The target was the PpiC domain of foldase protein PrsA 1 from Streptococcus pyogenes.

Target sequence: TPTMAVEMITLDNDETAKSVLEELKAEGADFTAIAKEKTTTPEKKVTYKFDSGAINVPTDVVKAASSLNEGGISDVISVLDPTSYQKKFYIVKVTK

Starting nanobody binder, numbered sequentially along its chain: EVQLVESGGGLVQPGGSLRLSCAASGVTSSYNIMGWFRQAPGKGREFVATHIRYSSGSRTNYADSVKGRFTISRDNAGNSVYLQMNSLRAEDTAVYYCLFAGYDSETGFYSYKYWGQGTQVTVSS

In silico complex, binder last:
Amino acid sequence: TPTMAVEMITLDNDETAKSVLEELKAEGADFTAIAKEKTTTPEKKVTYKFDSGAINVPTDVVKAASSLNEGGISDVISVLDPTSYQKKFYIVKVTK
Amino acid sequence: EVQLVESGGGLVQPGGSLRLSCAASGVTSSYNIMGWFRQAPGKGREFVATHIRYSSGSRTNYADSVKGRFTISRDNAGNSVYLQMNSLRAEDTAVYYCLFAGYDSETGFYSYKYWGQGTQVTVSS
């Protein structure tokens, strides 16, 4: 299966995730800049590559990314992380 | 390779307290998740509590069944995690397993998962 390249914002509460999504809808919004500012990932990692069979990537994230064209931005994706049992919130943009 | 050693289990009466400890060795990443899961006889392994380190803070998560009774904490200087268990009940009887999940900076996920050998907690009159 083909590898998808995405930028992804990882957030730890729903209210923040919805606010970030609204910021992304603004004209001229810079997804990469907002992602690096807002993401909670170690070292502010925002760039990801995976295919549809990736077992480390949440299923709903893979599904959302697979349904988008290049440049498309998802809605907020809510996932209960099976490792930490923390509810995580993702916004993805397909870059390839 | 990360190795995990649990301790602190034992036999306790209902209403009692125990403190579990887990020491991780072989850790190569400062970004990791540590936590506790438990397994009662004939049941699957279930979530109890986790502690996640961020760059400038941390977050804890608890199963609803233990909130207000159990507290997870970590050693600032080392890779040890603790579970303070208060107001213990018969349904808390289980083997408690320590979890370590290390961050993989190439994938961006906590992909390096390790489990301890388990420590028995028995709550019985």

All structures were model-generated, and all effects on binding were predicted from them rather than measured.

The first trial changed binder tyrosine 31 to arginine and lysine 113 to leucine. Predicted binding was judged far worse than for the starting design, which remained the template. In CDR1, Tyr31 had rested against target Pro42 and Glu43, while Lys113 in CDR3 had hydrogen-bonded to target Thr83. Leucine has no side-chain donor for such a bond, but the variant could not be placed reliably, and neither substitution could be blamed individually.

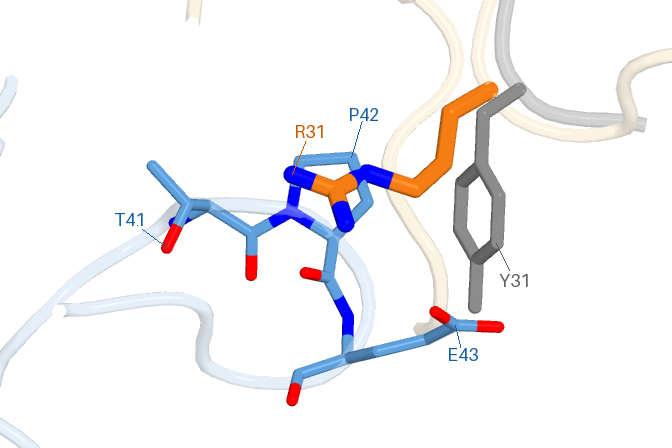
Tyrosine 31 to arginine, overlaid on the template's pose near target Thr41, Pro42 and Glu43, with the old side chain gray, the new one orange and target residues blue. Only one of the repeated predictions is pictured each time, with dashes for its possible hydrogen bonds; the discussion ignores those that don't recur across predictions.

Trial 2, arginine 59 to glutamate with phenylalanine 109 to tyrosine, was a large predicted regression from the template. Arg59 in CDR2 had formed a salt bridge with target Asp12, and Phe109 in CDR3 had lain among target Met8, Tyr48, Asn56, Val57 and Pro58. No dependable binding geometry emerged. Repulsion between two carboxylates and a hydroxyl entering a mostly nonpolar patch were both plausible causes.

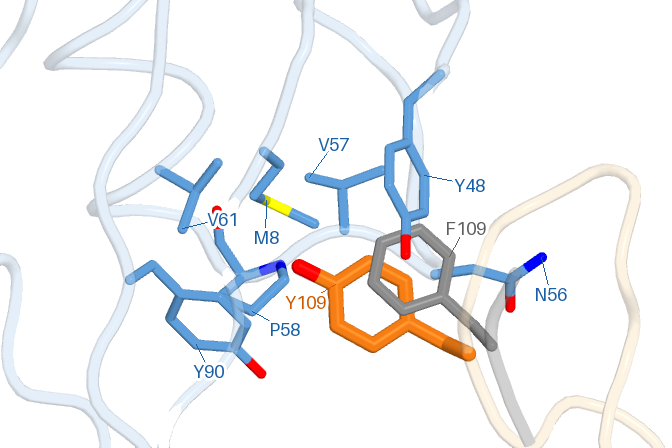
Phenylalanine 109 to tyrosine, overlaid on the template's pose, with target Met8, Tyr48, Asn56, Val57, Pro58, Val61 and Tyr90.

Under tyrosine 103 to tryptophan and serine 111 to arginine, both in CDR3, the modelled interface became stronger. Whereas Tyr103 had contacted target Pro42, the larger indole also reached Thr41 and Tyr48. Arg111 lay against target Asn56, which the serine had only grazed, and binder Tyr54 gained a hydrogen bond to target Lys88. The longer side chains probably covered more of the target, although their contributions were not separated. Both were carried forward in the new template.

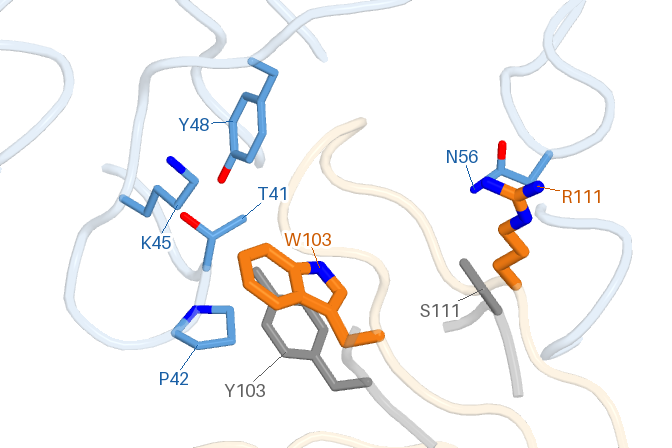
Tyrosine 103 to tryptophan and serine 111 to arginine, with target Thr41, Pro42, Lys45, Tyr48 and Asn56.

With glutamate 106 to histidine and phenylalanine 109 to tryptophan in CDR3, computed binding came out far weaker than for the template. Glu106 had shared a main-chain hydrogen bond with target Lys49, whereas histidine merely brushed target Lys45. Trp109 retained target Met8, Val57, Pro58 and Tyr90 but lost Asn56 and Val61. Binder Tyr54 and Trp103 also parted from target Lys88 and Tyr48, respectively, suggesting a disturbance beyond the substituted sites.

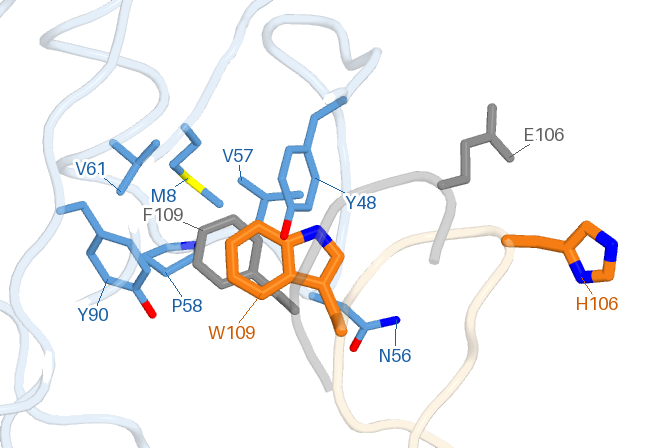
Phenylalanine 109 to tryptophan and glutamate 106 to histidine, with target Met8, Tyr48, Asn56, Val57, Pro58, Val61 and Tyr90.

For serine 55 to glycine in CDR2 and serine 105 to asparagine in CDR3, predicted binding held about steady. Asn105 preserved the contact with target Lys45 and added a backbone hydrogen bond to it. Gly55 gave up the serine's marginal contacts with target Pro42 and Glu43, and binder Tyr54 lost its bond to target Lys88. Gains and losses may have cancelled, and the template was unchanged.

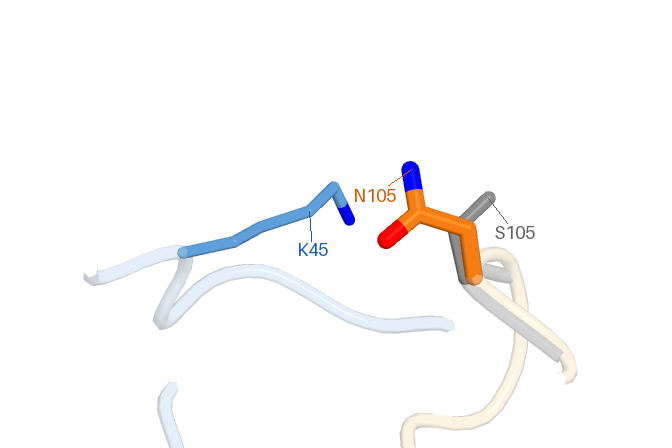
Serine 105 to asparagine, with target Lys45.

In trial 6, phenylalanine 109 to tryptophan was assessed alone against the template, and its predicted binding was judged far worse. The indole stayed beside target Met8, Asn56, Val57 and Pro58 and reached Tyr48, but no longer met Val61 or Tyr90. Binder Trp103, Ser105 and Glu106 lost their respective contacts with target Tyr48, Lys45 and Lys49. The larger ring apparently fitted this site poorly and displaced the neighbouring loop, without any substitution at position 106.

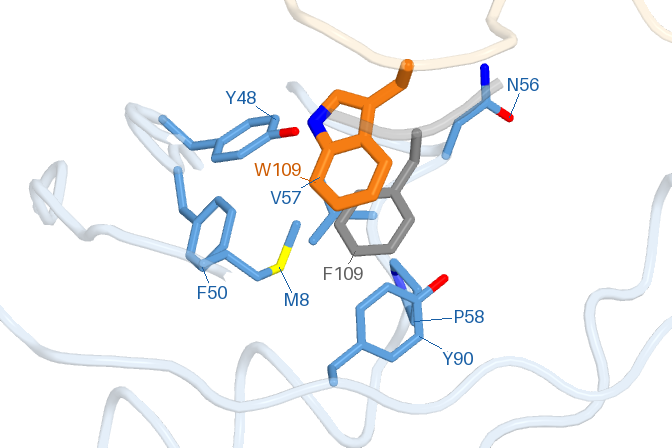
Phenylalanine 109 to tryptophan, with target Met8, Tyr48, Phe50, Asn56, Val57, Pro58 and Tyr90.

Trial 7, alanine 101 to isoleucine with aspartate 104 to glycine in CDR3, registered as a large computed regression. Ala101 had just reached target Thr83, and Asp104 had hydrogen-bonded to target Asn56. The variant's position on the target was uncertain. Isoleucine may have crowded the interface, or glycine may have removed a polar anchor and loosened the loop.

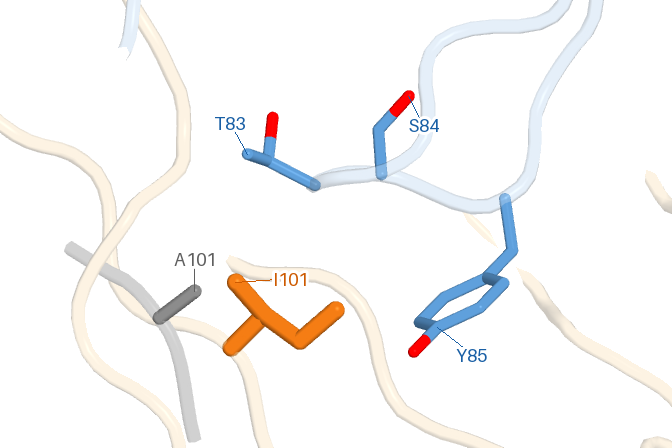
Alanine 101 to isoleucine, with target Thr83, Ser84 and Tyr85.

Under tyrosine 110 to phenylalanine and lysine 113 to arginine, the interface was predicted to become stronger. Both CDR3 substitutions were conservative, one removing a hydroxyl and the other spreading a positive charge over a broader group. Phe110 still skimmed target Asn56, and Arg113 leaned on target Thr83 as the lysine had, so the contacts did not explain the gain. This variant became the template.

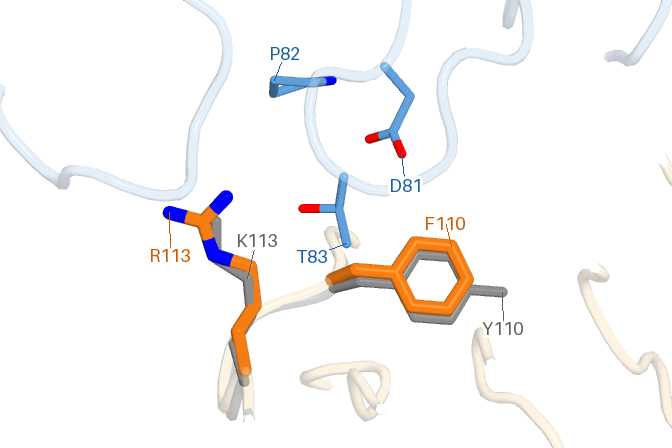
Lysine 113 to arginine and tyrosine 110 to phenylalanine, with target Asp81, Pro82 and Thr83.

With isoleucine 33 to threonine and the reversion of arginine 113 to lysine, modelled binding came out much weaker. Ile33 in CDR1 had spanned target Thr83 and Ser84, but the smaller, more polar threonine reached only Ser84. Lys113 remained against target Thr83, now joined by binder Phe110, while binder Thr107 lost a hydrogen bond to target Asn56. Reduced nonpolar contact at position 33 was a plausible cause, but its effect could not be separated from the reversion.

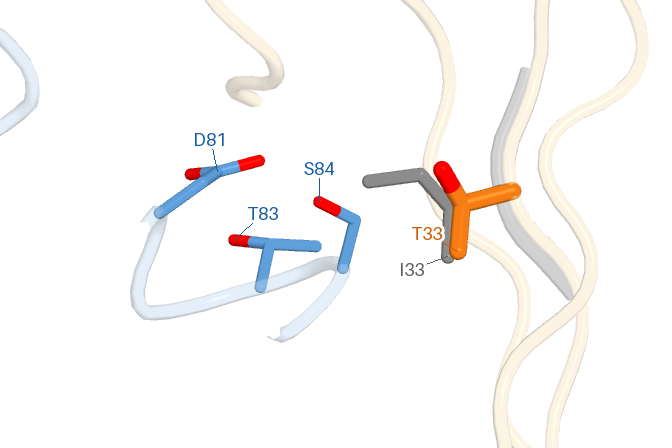
Isoleucine 33 to threonine, with target Asp81, Thr83 and Ser84.

For serine 105 to tyrosine and phenylalanine 109 to valine, the verdict was that predicted binding had worsened greatly. In the template, Ser105 adjoined target Lys45, and Phe109 nestled among target Met8, Phe50, Val57, Pro58, Val61 and Tyr90. The variant yielded no trustworthy complex. Valine was probably too short to fill this hydrophobic site, though the bulky tyrosine could also have interfered.

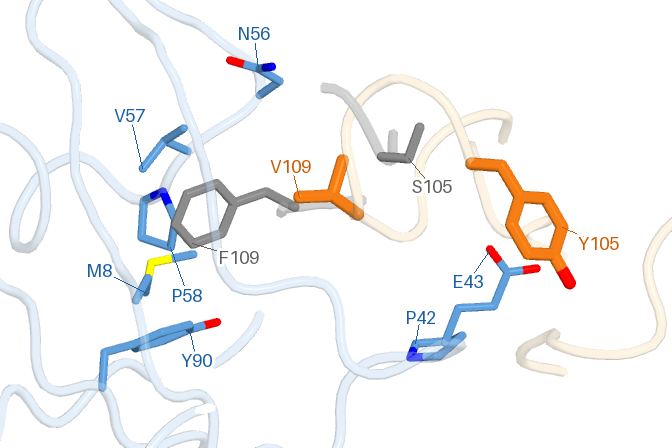
Phenylalanine 109 to valine and serine 105 to tyrosine, with target Met8, Pro42, Glu43, Asn56, Val57, Pro58 and Tyr90.

The serine 29 to phenylalanine variant was compared with the template, and its computed binding was judged worse. Neither residue at this CDR1 position engaged the target consistently. Binder Phe109 gained contact with target Asn56, and binder Arg113 a hydrogen bond to target Thr83, but binder Trp103, Ser105 and Glu106 lost their links to target Tyr48, Lys45 and Lys49. The penalty therefore appeared indirect.

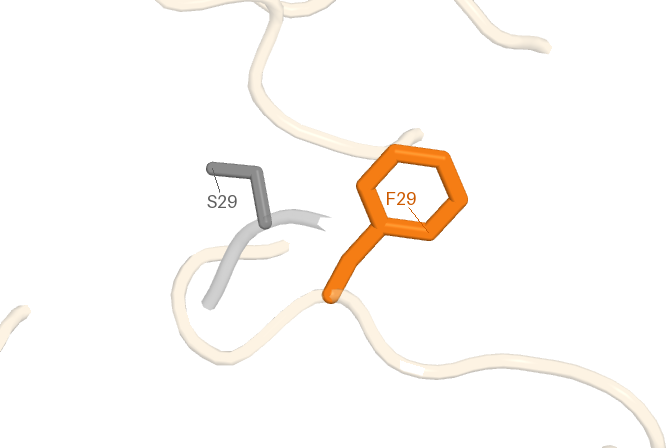
Serine 29 to phenylalanine, with no target residue near enough to draw.

Trial 12, serine 58 to glycine in CDR2, was a predicted improvement on the template. Neither serine nor glycine made lasting contact with the target, leaving no direct explanation. Glycine tolerates backbone angles unfavorable to other residues and may have eased the loop beside binder Arg59. The substitution was carried forward.

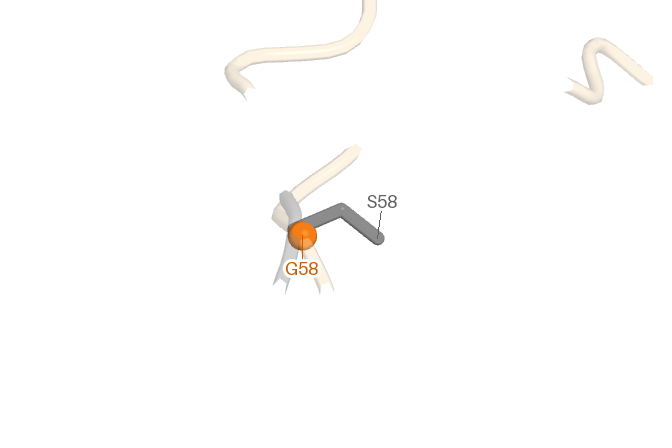
Serine 58 to glycine, with no target residue within drawing range.

Under phenylalanine 110 to leucine, the modelled interface became far weaker. The ring had made only glancing contact with target Asn56, and leucine made none that persisted. Binder Ser105 left target Lys45. Target Lys88 exchanged its hydrogen bond with binder Tyr54 for one with binder Tyr31 and was no longer near the like charge of binder Arg59. Since tyrosine had also been accommodated at position 110, an aromatic ring there may have supported the shape of CDR3.

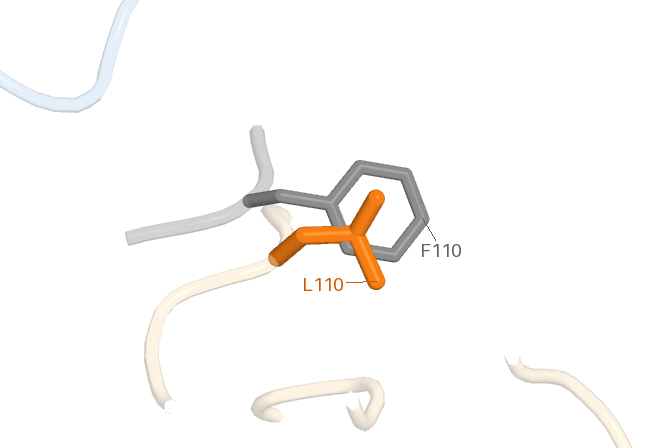
Phenylalanine 110 to leucine, with no target residue close enough to show.

With threonine 50 to isoleucine, expected binding came out far weaker than for the template. Thr50 in CDR2 had sat against target Ser84, hydrogen-bonding to its backbone and to target Gln86. The variant could not be positioned with confidence. Isoleucine keeps threonine's branching but replaces its hydroxyl with an ethyl group, so lost hydrogen bonds, perhaps with crowding, were the likely cause.

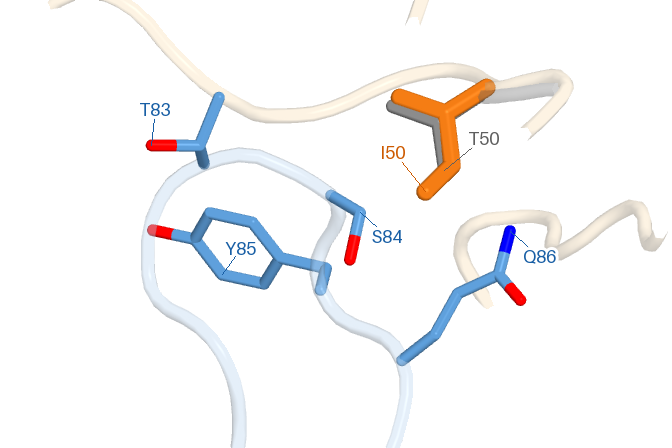
Threonine 50 to isoleucine, overlaid on the template's pose, with target Thr83, Ser84, Tyr85 and Gln86.

For serine 29 to phenylalanine combined with arginine 111 to threonine, predicted binding worsened. Phe29 again found no stable partner, and Thr111 kept the arginine's contact with target Asn56. Binder Thr107 lost its hydrogen bond to that asparagine, while binder Phe109 gained contact with target Phe50. Because Phe29 alone had already been unfavorable, the decline could not be assigned to Thr111.

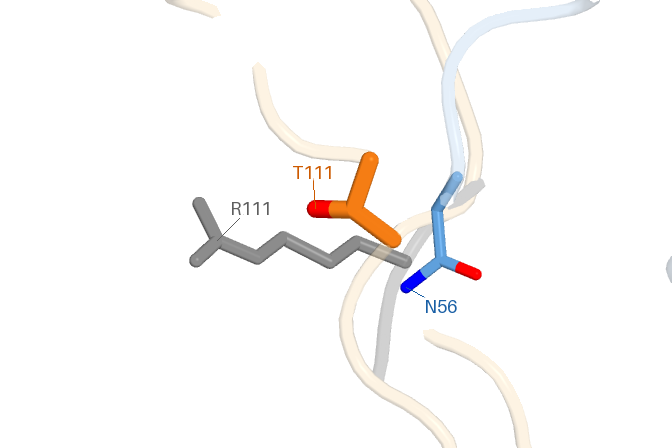
Arginine 111 to threonine, with target Asn56.

Trial 16 set tyrosine 31 to alanine and alanine 101 to phenylalanine against the template, and modelled binding was judged far worse. Ala31 still met target Pro42, Phe101 made fuller contact with target Thr83, and binder Phe109 reached target Tyr48. However, binder Trp103 lost Tyr48, and target Lys88 lost both its bond to binder Tyr54 and its proximity to binder Arg59. Removing one ring and adding another may have shifted the loops, but neither substitution was tested alone.

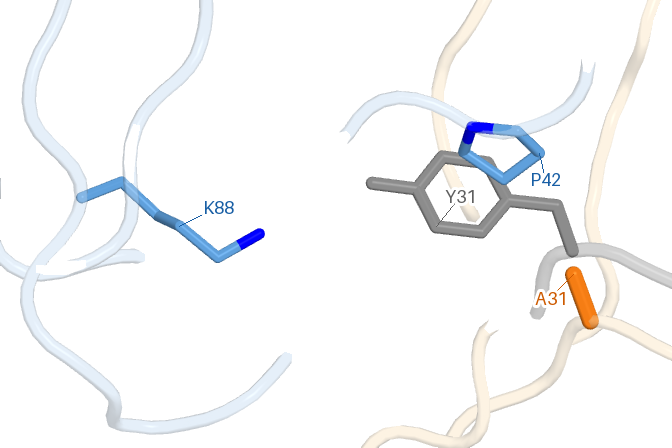
Tyrosine 31 to alanine, with target Pro42 and Lys88.

The best design overall was the template from trial 12, which had a confidently modelled interface and was predicted to bind far better than the starting nanobody. It carried serine 58 to glycine, tyrosine 103 to tryptophan, tyrosine 110 to phenylalanine, serine 111 to arginine and lysine 113 to arginine.

Final sequence: EVQLVESGGGLVQPGGSLRLSCAASGVTSSYNIMGWFRQAPGKGREFVATHIRYSSGGRTNYADSVKGRFTISRDNAGNSVYLQMNSLRAEDTAVYYCLFAGWDSETGFFRYRYWGQGTQVTVSS

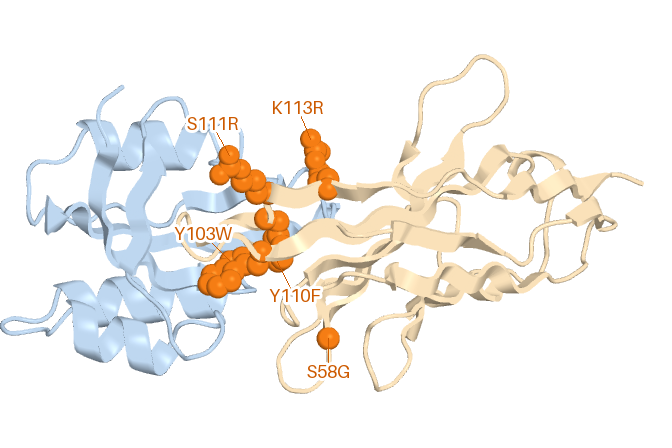
The whole final complex, with the target pale blue, the binder pale orange and side chains that differ from the start as orange spheres.

Taken together, the predictions favored a binder that enclosed target Thr83 to Gln86 with both nonpolar and hydrogen-bonding groups. Binder Ile33 and Ile52 supplied aliphatic surface, framework Phe37 and Phe47 met target Tyr85, and binder Thr50 and Asn61 supplied hydrogen bonds. Nearby, binder Tyr54 bonded to target Asp12 and Lys88, and binder Arg59 paired its charge with Asp12. Of these positions only 50 was varied alone, and the result supported a small hydroxyl-bearing side chain.

In CDR3, the predictions favored phenylalanine at 109 for the hydrophobic site formed by target Met8, Val57, Pro58, Val61 and Tyr90. Tryptophan at 103, spanning target Thr41, Pro42, Lys45 and Tyr48, and arginines at 111 and 113 were favored as members of paired substitutions. An aromatic ring at 110 and glycine at 58 in CDR2 were preferred despite little or no target contact. The clearest choices to avoid in the binder were tryptophan at 109, isoleucine at 50, leucine at 110 and, less severely, phenylalanine at 29. On the weaker evidence of paired substitutions, the predictions also disfavored an acid at 59, bulk at 101, valine or tyrosine at 109, and the loss of Tyr31, Ile33 or Asp104.